# Nanobody mutants against a DUF7674 domain-containing protein

The nanobody covered a mostly helical surface of its target, a DUF7674 domain-containing protein. This surface combined hydrophobic side chains with polar and charged ones, and took in a short stretch of loop. All structures and binding effects described here were predicted by computation, and none was measured.

Target sequence: MSAWRRKAIEAAPELSQTIQRSCSAMAAWIELRFSFKQAVKRGDMQQSRRILDYARYCLAAPSAEINTAVVFGFIEHLAEDDVVRSQLPKLISARELKDWRTIMLNHAGEEEIEKLEAALRLK

Starting nanobody sequence: QVQLVESGGGLVQAGGSLRLSCAASGFTSDDYIVAWFRRAPGKEREFVAAIIIADGTAFYTDSVKGRFTISRDHAKNTVSLQMNSLRPEDTAVYYCAALIIRKSDGRPAAYNYWGQGTRVTVSA

The predicted pose of the binder on its target:
């Protein structure tokens, strides 16, 4: 089993079967994105943080394939759902929002991102 | 600045072929990735293929493996997607995208760029 699959399963053990069946890191991140969205919506902050910590790991990884998967499959989508976006101040830092701002604008409007920036400054 | 322009879309019969191109300009080095995504009517955008510009390594979604080939032309700053054995379910607007990750301060920042899309219609 590849290192990225092991790490993904550690982050989301309930998705072990789905991750093992995934044909690529990109396919796995699309599934992890869905799982993250549902975890946030049901208030499962432990699961939400595990998946997000794995995303941080992937973004810092030396592999361009792994970086591509996490950015296009997950990080660019973080602010697209209204409910998830409202919880992001509990999950990401102001610095992370700054670092990810450009890619998040692909799926959220400027006004929504500005509101998120303001919320993070008040923390 | 960075610009991506797709071309090569059109109407083709099932079993046919098309070659899409992505003209990339404004990059200052080869440390980026180009990917193709597609969006079919009523569906979310999905990953198709990607290529690492620096070394030519390519990766594909399962449904296109063996049928599609992504390649780069370093001299022309273009990335191509050769699509063979086309099926009606390949009908979509195809987008090229580029990803740059900057890690100069030990904290990764990601920048992606998107083209406007090129339409592919595969008729039965």
């Amino acid at each position: 089993m590849s290192a990225w699959r092991r790490k993904a399963i550690e982050a989301a053990p309930e998705l072990s079967q789905t991750i093992q069946r995934s044909c690529s890191a990109m396919a796995a991140w699309i599934e992890l994105r869905f799982s993250f969205k549902q975890a946030v919506k049901r208030g499962d902050m432990q699961q939400s943080r595990r998946i997000l910590d794995y995303a941080r790991y992937c973004l810092a990884a030396p592999s361009a394939e792994i970086n591509t998967a996490v950015v296009f499959g997950f990080i660019e989508h973080l602010a697209e759902d209204d409910v998830v976006r409202s919880q992001l101040p509990k999950l990401i830092s102001a610095r992370e929002l700054k670092d990810w701002r450009t890619i998040m604008l692909n799926h959220a409007g400027e006004e929504e991102i500005e509101k998120l920036e303001a919320a993070l400054r008040l923390k | 600045q960075v610009q991506l322009v797709e071309s090569g879309g059109g109407l083709v019969q099932a079993g046919g072929s098309l070659r899409l191109s992505c003209a990339a300009s404004g990059f200052t080095s080869d440390d980026y990735i180009v990917a193709w995504f597609r969006r079919a009517p009523g569906k979310e955008r999905e990953f198709v293929a990607a290529i690492i510009i620096a070394d030519g390594t390519a990766f594909y979604t399962d449904s296109v493996k063996g049928r599609f080939t992504i390649s780069r032309d370093h001299a022309k700053n273009t990335v191509s997607l050769q699509m063979n054995s086309l099926r009606p379910e390949d009908t979509a607007v195809y987008y090229c995208a580029a990803l740059i990750i900057r890690k100069s301060d030990g904290r990764p920042a990601a920048y992606n760029y998107w083209g406007q899309g090129t339409r592919v219609t595969v008729s039965a």

Residues are numbered sequentially along each chain, without an antibody numbering scheme. Each mutation was made in the nanobody, on the best design so far, and the mutant was compared with that design.

## 1. Leu99→Val

Leu99, in CDR3 of the binder, rested against target Thr68, Val71 and Phe72. Shortening it to valine was predicted to be harmful, and the starting design was retained. The mutant could not be placed reliably on the target, so a loss of reach is only a possible explanation.

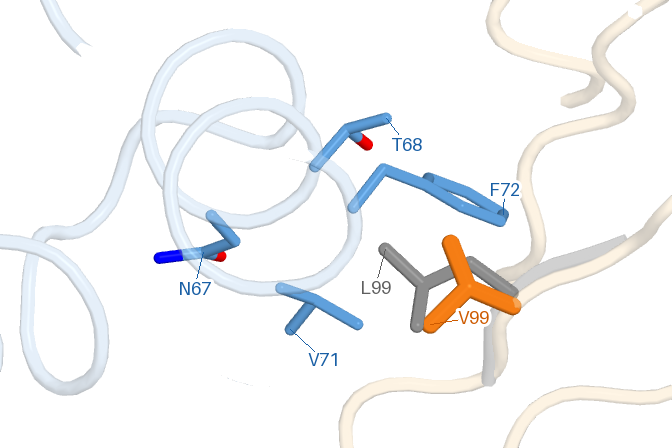
Leu99→Val near target Asn67, Thr68, Val71 and Phe72, with the old side chain in gray, the new one in orange and target residues in blue. Only one of the repeated predictions is pictured each time, with dashes for its possible hydrogen bonds; the discussion ignores those that don't recur across predictions.

## 2. Arg107→Ser

The binder's CDR3 residue Arg107 formed a salt bridge with target Asp99 and lay against target Arg95, despite their like charges. With serine here, the nanobody was far less likely to bind, by the model, and arginine stayed. No dependable bound structure emerged to show which interaction mattered.

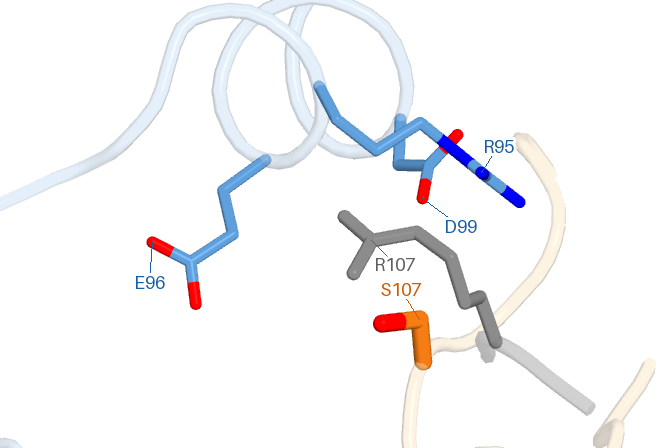
Arg107→Ser beside target Arg95, Glu96 and Asp99.

## 3. Ala110→Leu

Ala110 in CDR3 touched target Val71 and Ile103. Leucine was predicted to be helpful, and this mutant became the best design so far. Leu110 kept both contacts, also reached target Leu59, Ile75 and Trp100, and made a backbone-to-backbone hydrogen bond with target Asp99. It probably filled a hydrophobic pocket that alanine's methyl group had left partly empty.

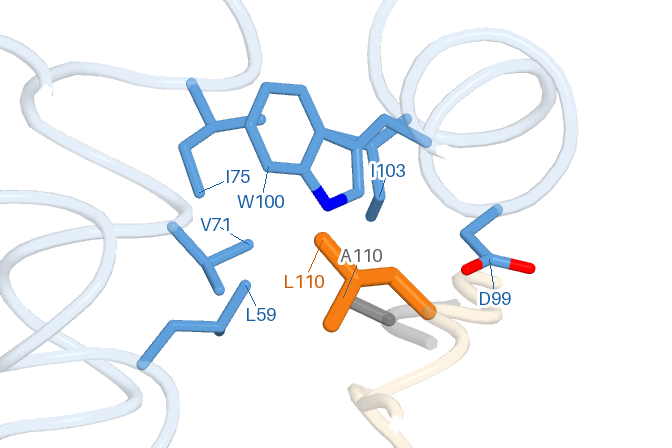
Ala110→Leu among target Leu59, Val71, Ile75, Asp99, Trp100 and Ile103.

## 4. Asn112→Ser

Asn112, in CDR3, contacted target Ile103 and hydrogen-bonded to target Asn106. The change to serine was predicted to be harmless but offered no clear gain, so it was not carried forward. Serine preserved both interactions and touched target Phe72, while binder Trp114 lost its hydrogen bond to target Asn106. A small polar side chain seemed sufficient here.

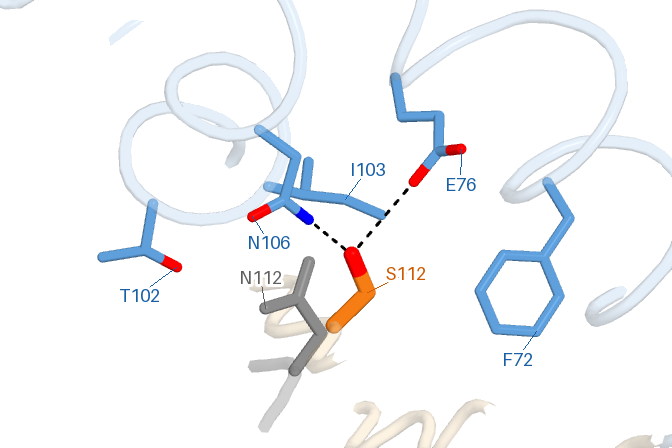
Asn112→Ser with target Phe72, Glu76, Thr102, Ile103 and Asn106.

## 5. Leu99→Val

In the design carrying Leu110, binder Leu99 lay against target Val71 and Phe72. By the model, valine made this design less likely to bind, and leucine was kept. Val99 touched only Phe72, and binder Leu110 lost contact with target Ile75. The shorter, beta-branched side chain apparently covered the hydrophobic patch less well, and new contacts from binder Ile33 and Ala35 did not compensate.

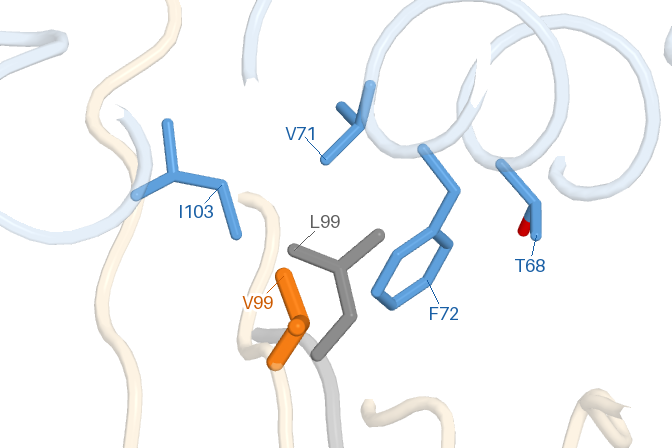
Leu99→Val facing target Thr68, Val71, Phe72 and Ile103.

## 6. Pro108→Val

Pro108 in CDR3 sat against target Leu59. Valine was predicted to be very helpful, giving a new best design so far. Val108 still touched Leu59, and its backbone now hydrogen-bonded to target Trp100. Proline lacks an amide hydrogen and restricts backbone shape, so replacing it may have allowed this bond. That apparently outweighed the loss of contacts elsewhere with target Ala64 and Ile75.

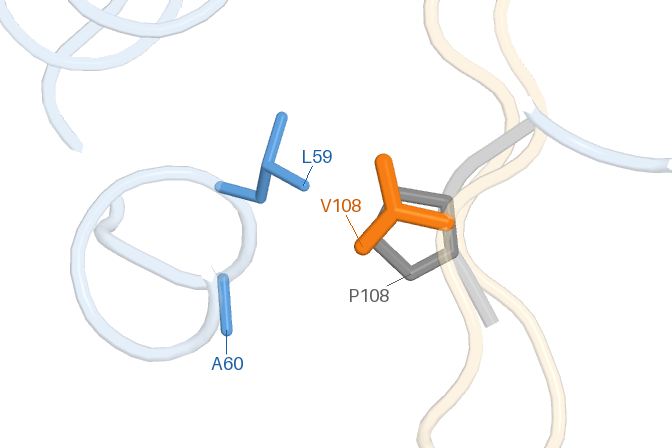
Pro108→Val next to target Leu59 and Ala60.

## 7. Phe59→Tyr

The binder's Phe59, in CDR2, leaned on target Glu65 and Thr68. The tyrosine mutant was much less likely to bind, by the model, and was set aside. Tyr59 kept the Glu65 contact but lost Thr68. The added hydroxyl, which needs both room and a polar partner, may have shifted the ring.

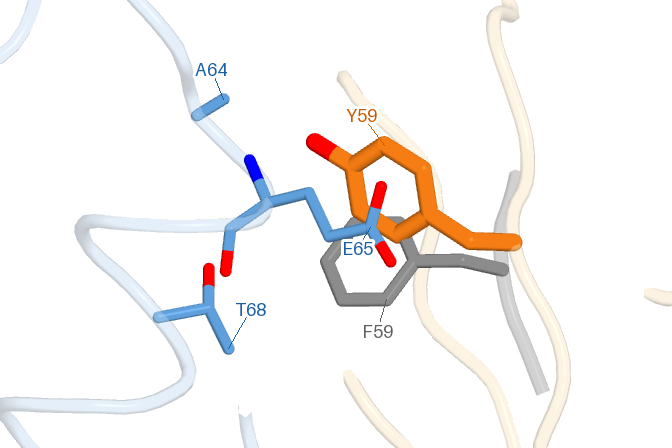
Phe59→Tyr alongside target Ala64, Glu65 and Thr68.

## 8. Leu110→His

Binder Leu110 nestled among target Leu59, Val71, Trp100 and Ile103, with its backbone hydrogen-bonded to target Asp99 and Thr102. Histidine was predicted to be very harmful, so leucine remained. The model gave no trustworthy arrangement of the complex, but a flat, polar ring probably suited this hydrophobic pocket poorly.

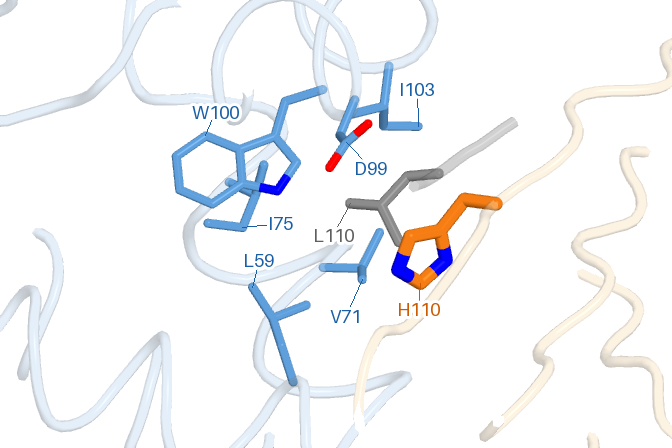
Leu110→His amid target Leu59, Val71, Ile75, Asp99, Trp100 and Ile103.

## 9. Lys103→Tyr

Lys103 in CDR3 hydrogen-bonded to target Asn67 and to the backbone of target Leu59 and Ala61, while touching Ala60 between them. Tyrosine left the nanobody far less likely to bind, by the model, and was not adopted. Of those interactions, only the bond to Leu59 survived. A hydroxyl on a rigid ring probably could not replace a flexible amine able to donate several hydrogen bonds.

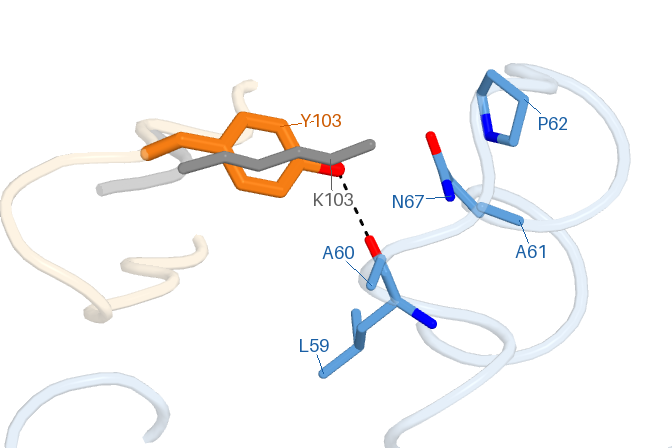
Lys103→Tyr near target Leu59, Ala60, Ala61, Pro62 and Asn67.

## 10. Arg107→Asn

In the best design so far, binder Arg107 lay against the like-charged target Arg95, with no salt bridge to target Asp99. The asparagine mutant was about as likely to bind, by the model, and arginine was retained. Asn107 kept the Arg95 contact without the repulsion, suggesting that a positive charge was dispensable here. Serine had been tried on a different background, so the two replacements cannot be compared directly.

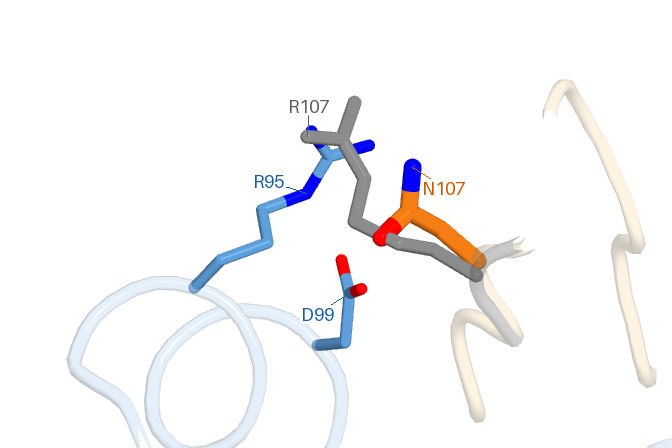
Arg107→Asn with target Arg95 and Asp99.

## 11. Phe59→Asn

This mutation removed the binder's CDR2 ring that lay against target Glu65 and Thr68. It was predicted to be harmful and was dropped. Like tyrosine, asparagine touched only Glu65, which suggests that reaching Thr68 mattered. The contacts did not explain why tyrosine had fared worse.

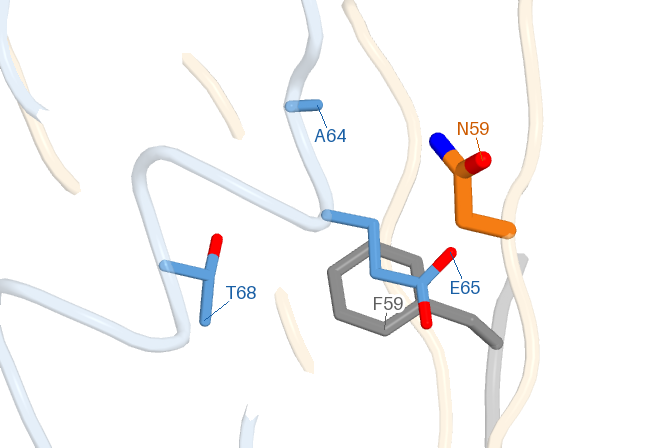
Phe59→Asn beside target Ala64, Glu65 and Thr68.

## 12. Lys103→Phe

Binder Lys103 touched target Ala60 and made hydrogen bonds to target Asn67 and the backbone of Leu59 and Ala61. The model rated phenylalanine very harmful, and lysine stayed. Phe103 retained only the Ala60 contact. Its side chain cannot donate hydrogen bonds, so the result pointed to lysine's polar tip as the important part.

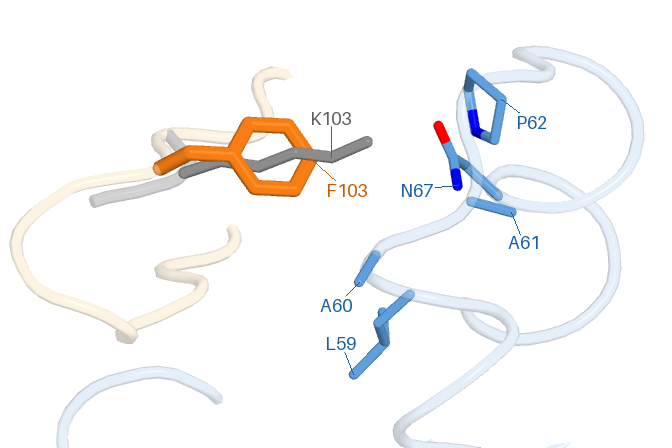
Lys103→Phe facing target Leu59, Ala60, Ala61, Pro62 and Asn67.

## 13. Ile101→Ser

Ile101, in CDR3, rested on target Asn67. By the model, binding was much less likely with serine, and the mutation was discarded. The bound arrangement was too uncertain to interpret. Isoleucine's bulk may have supported the shape of CDR3, though its modest contact with the target did not explain so large an effect.

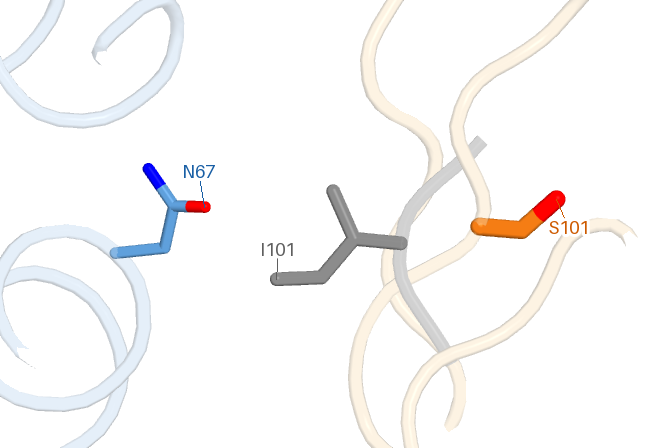
Ile101→Ser next to target Asn67.

## 14. Ile52→Thr

Ile52 in CDR2 contacted target Ala64. Threonine made the nanobody more likely to bind, by the model, and was carried forward. Thr52 only grazed Ala64, but binder Ile33 and Phe59 both gained contact with that alanine, and binder Asn112 gained a hydrogen bond to the backbone of target Thr102. Although binder Trp114 lost its hold on target Asn106, the smaller residue may have let its neighbours settle closer.

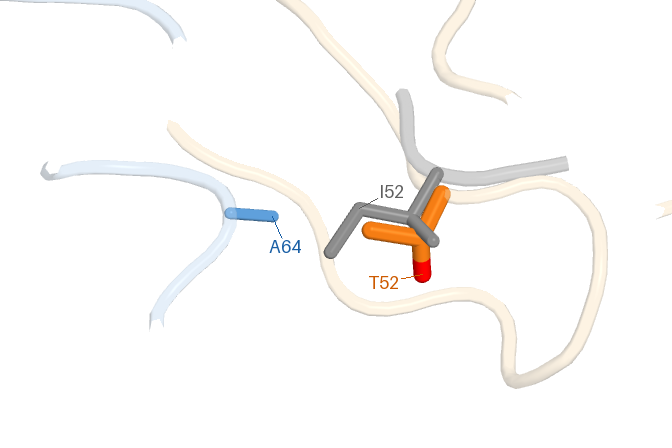
Ile52→Thr near target Ala64.

## 15. Asn112→Arg

Binder Asn112 touched target Ile103 and hydrogen-bonded to target Asn106 and the Thr102 backbone. Arginine was predicted to be very harmful and was not kept. Arg112 lost both hydrogen bonds, lay against target Phe72, Ile103 and Asn106, and formed a salt bridge with target Glu76. Meanwhile, in the binder's framework, Arg45 lost its own bridge to Glu76 and Trp114 lost contact with Phe72. The long side chain seemed to gain its partners at the expense of existing interactions.

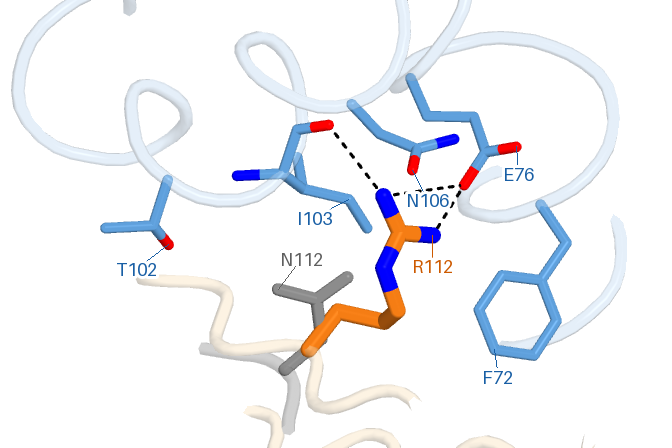
Asn112→Arg among target Phe72, Glu76, Thr102, Ile103 and Asn106.

## 16. Lys103→Arg

Binder Lys103 now hydrogen-bonded to the backbone of target Leu59, Ala60 and Ala61, and also rested on Ala60. Swapping it for arginine was predicted to be harmless, with no clear advantage, so the best design so far was unchanged. Arg103 bonded to target Asn67 and the Leu59 backbone. Unlike the aromatic replacements, it offered a flexible, positively charged donor, which probably let it do the same job.

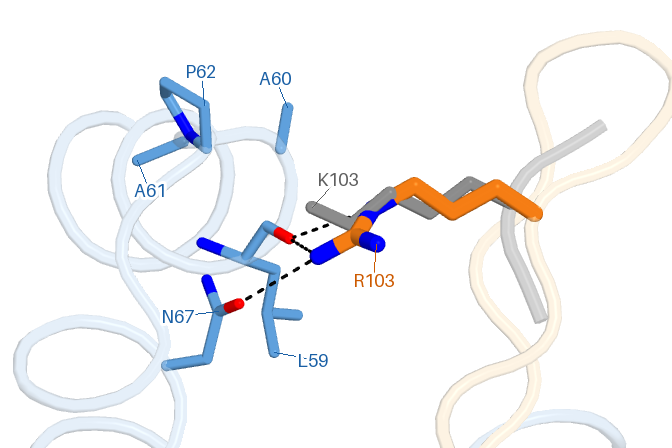
Lys103→Arg alongside target Leu59, Ala60, Ala61, Pro62 and Asn67.

## 17. Leu110→Arg

Binder Leu110 occupied the pocket lined by target Leu59, Val71, Trp100 and Ile103. The arginine mutant was far less likely to bind, by the model, and leucine was retained. Arg110 made only glancing contact with target Asp99, Thr102 and Ile103. Binder Lys103 and Val108 also lost their hydrogen bonds to target Leu59 and Trp100, respectively. The pocket probably could not accept a long, charged side chain, which then unsettled nearby parts of CDR3.

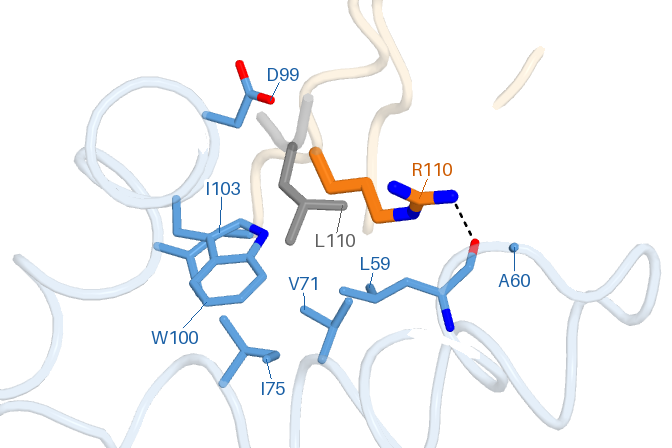
Leu110→Arg with target Leu59, Ala60, Val71, Ile75, Asp99, Trp100 and Ile103.

## The best design and what the target wants

The best design overall carried Ile52→Thr, Pro108→Val and Ala110→Leu. It was far more likely to bind than the starting nanobody, by the model, and its interface was predicted with confidence.

Final nanobody sequence: QVQLVESGGGLVQAGGSLRLSCAASGFTSDDYIVAWFRRAPGKEREFVAAITIADGTAFYTDSVKGRFTISRDHAKNTVSLQMNSLRPEDTAVYYCAALIIRKSDGRVALYNYWGQGTRVTVSA

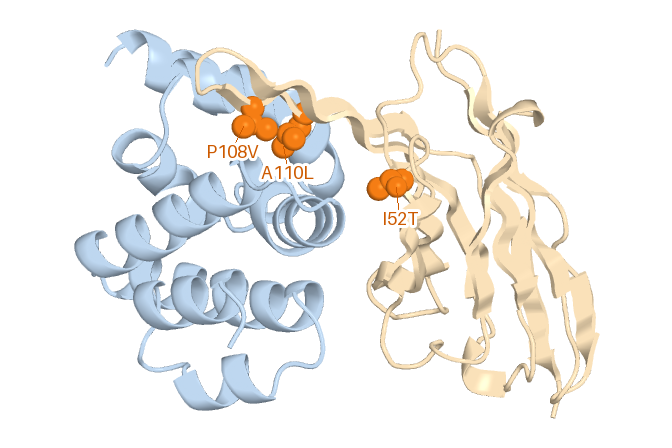
The whole final complex, with the target in pale blue, the binder in pale orange and binder side chains Thr52, Val108 and Leu110 as orange spheres.

The predictions favored a binder whose CDR3 fitted aliphatic side chains to the target's hydrophobic surface: Leu110 among target Leu59, Val71, Trp100 and Ile103, and Leu99 across target Val71 and Phe72. They also favored hydrogen bonding from a flexible, positive side chain at binder position 103, from a small polar one at 112, and from the backbone at 108, where valine outdid proline. In CDR2, they preferred phenylalanine at 59, reaching target Thr68, and threonine over isoleucine at 52. Binder position 107 accepted arginine or asparagine. In the framework, Phe37 and Trp114 met target Phe72 and Arg45 paired with target Glu76, although none of these was mutated.

The predictions disfavored histidine or arginine at binder position 110, aromatic rings at 103, and tyrosine or asparagine at 59. They also argued against shrinking the binder's Leu99 to valine or Ile101 to serine, and against serine at 107, at least in the starting design. Arginine at 112 was disfavored too, probably because its new salt bridge displaced one that the binder already had.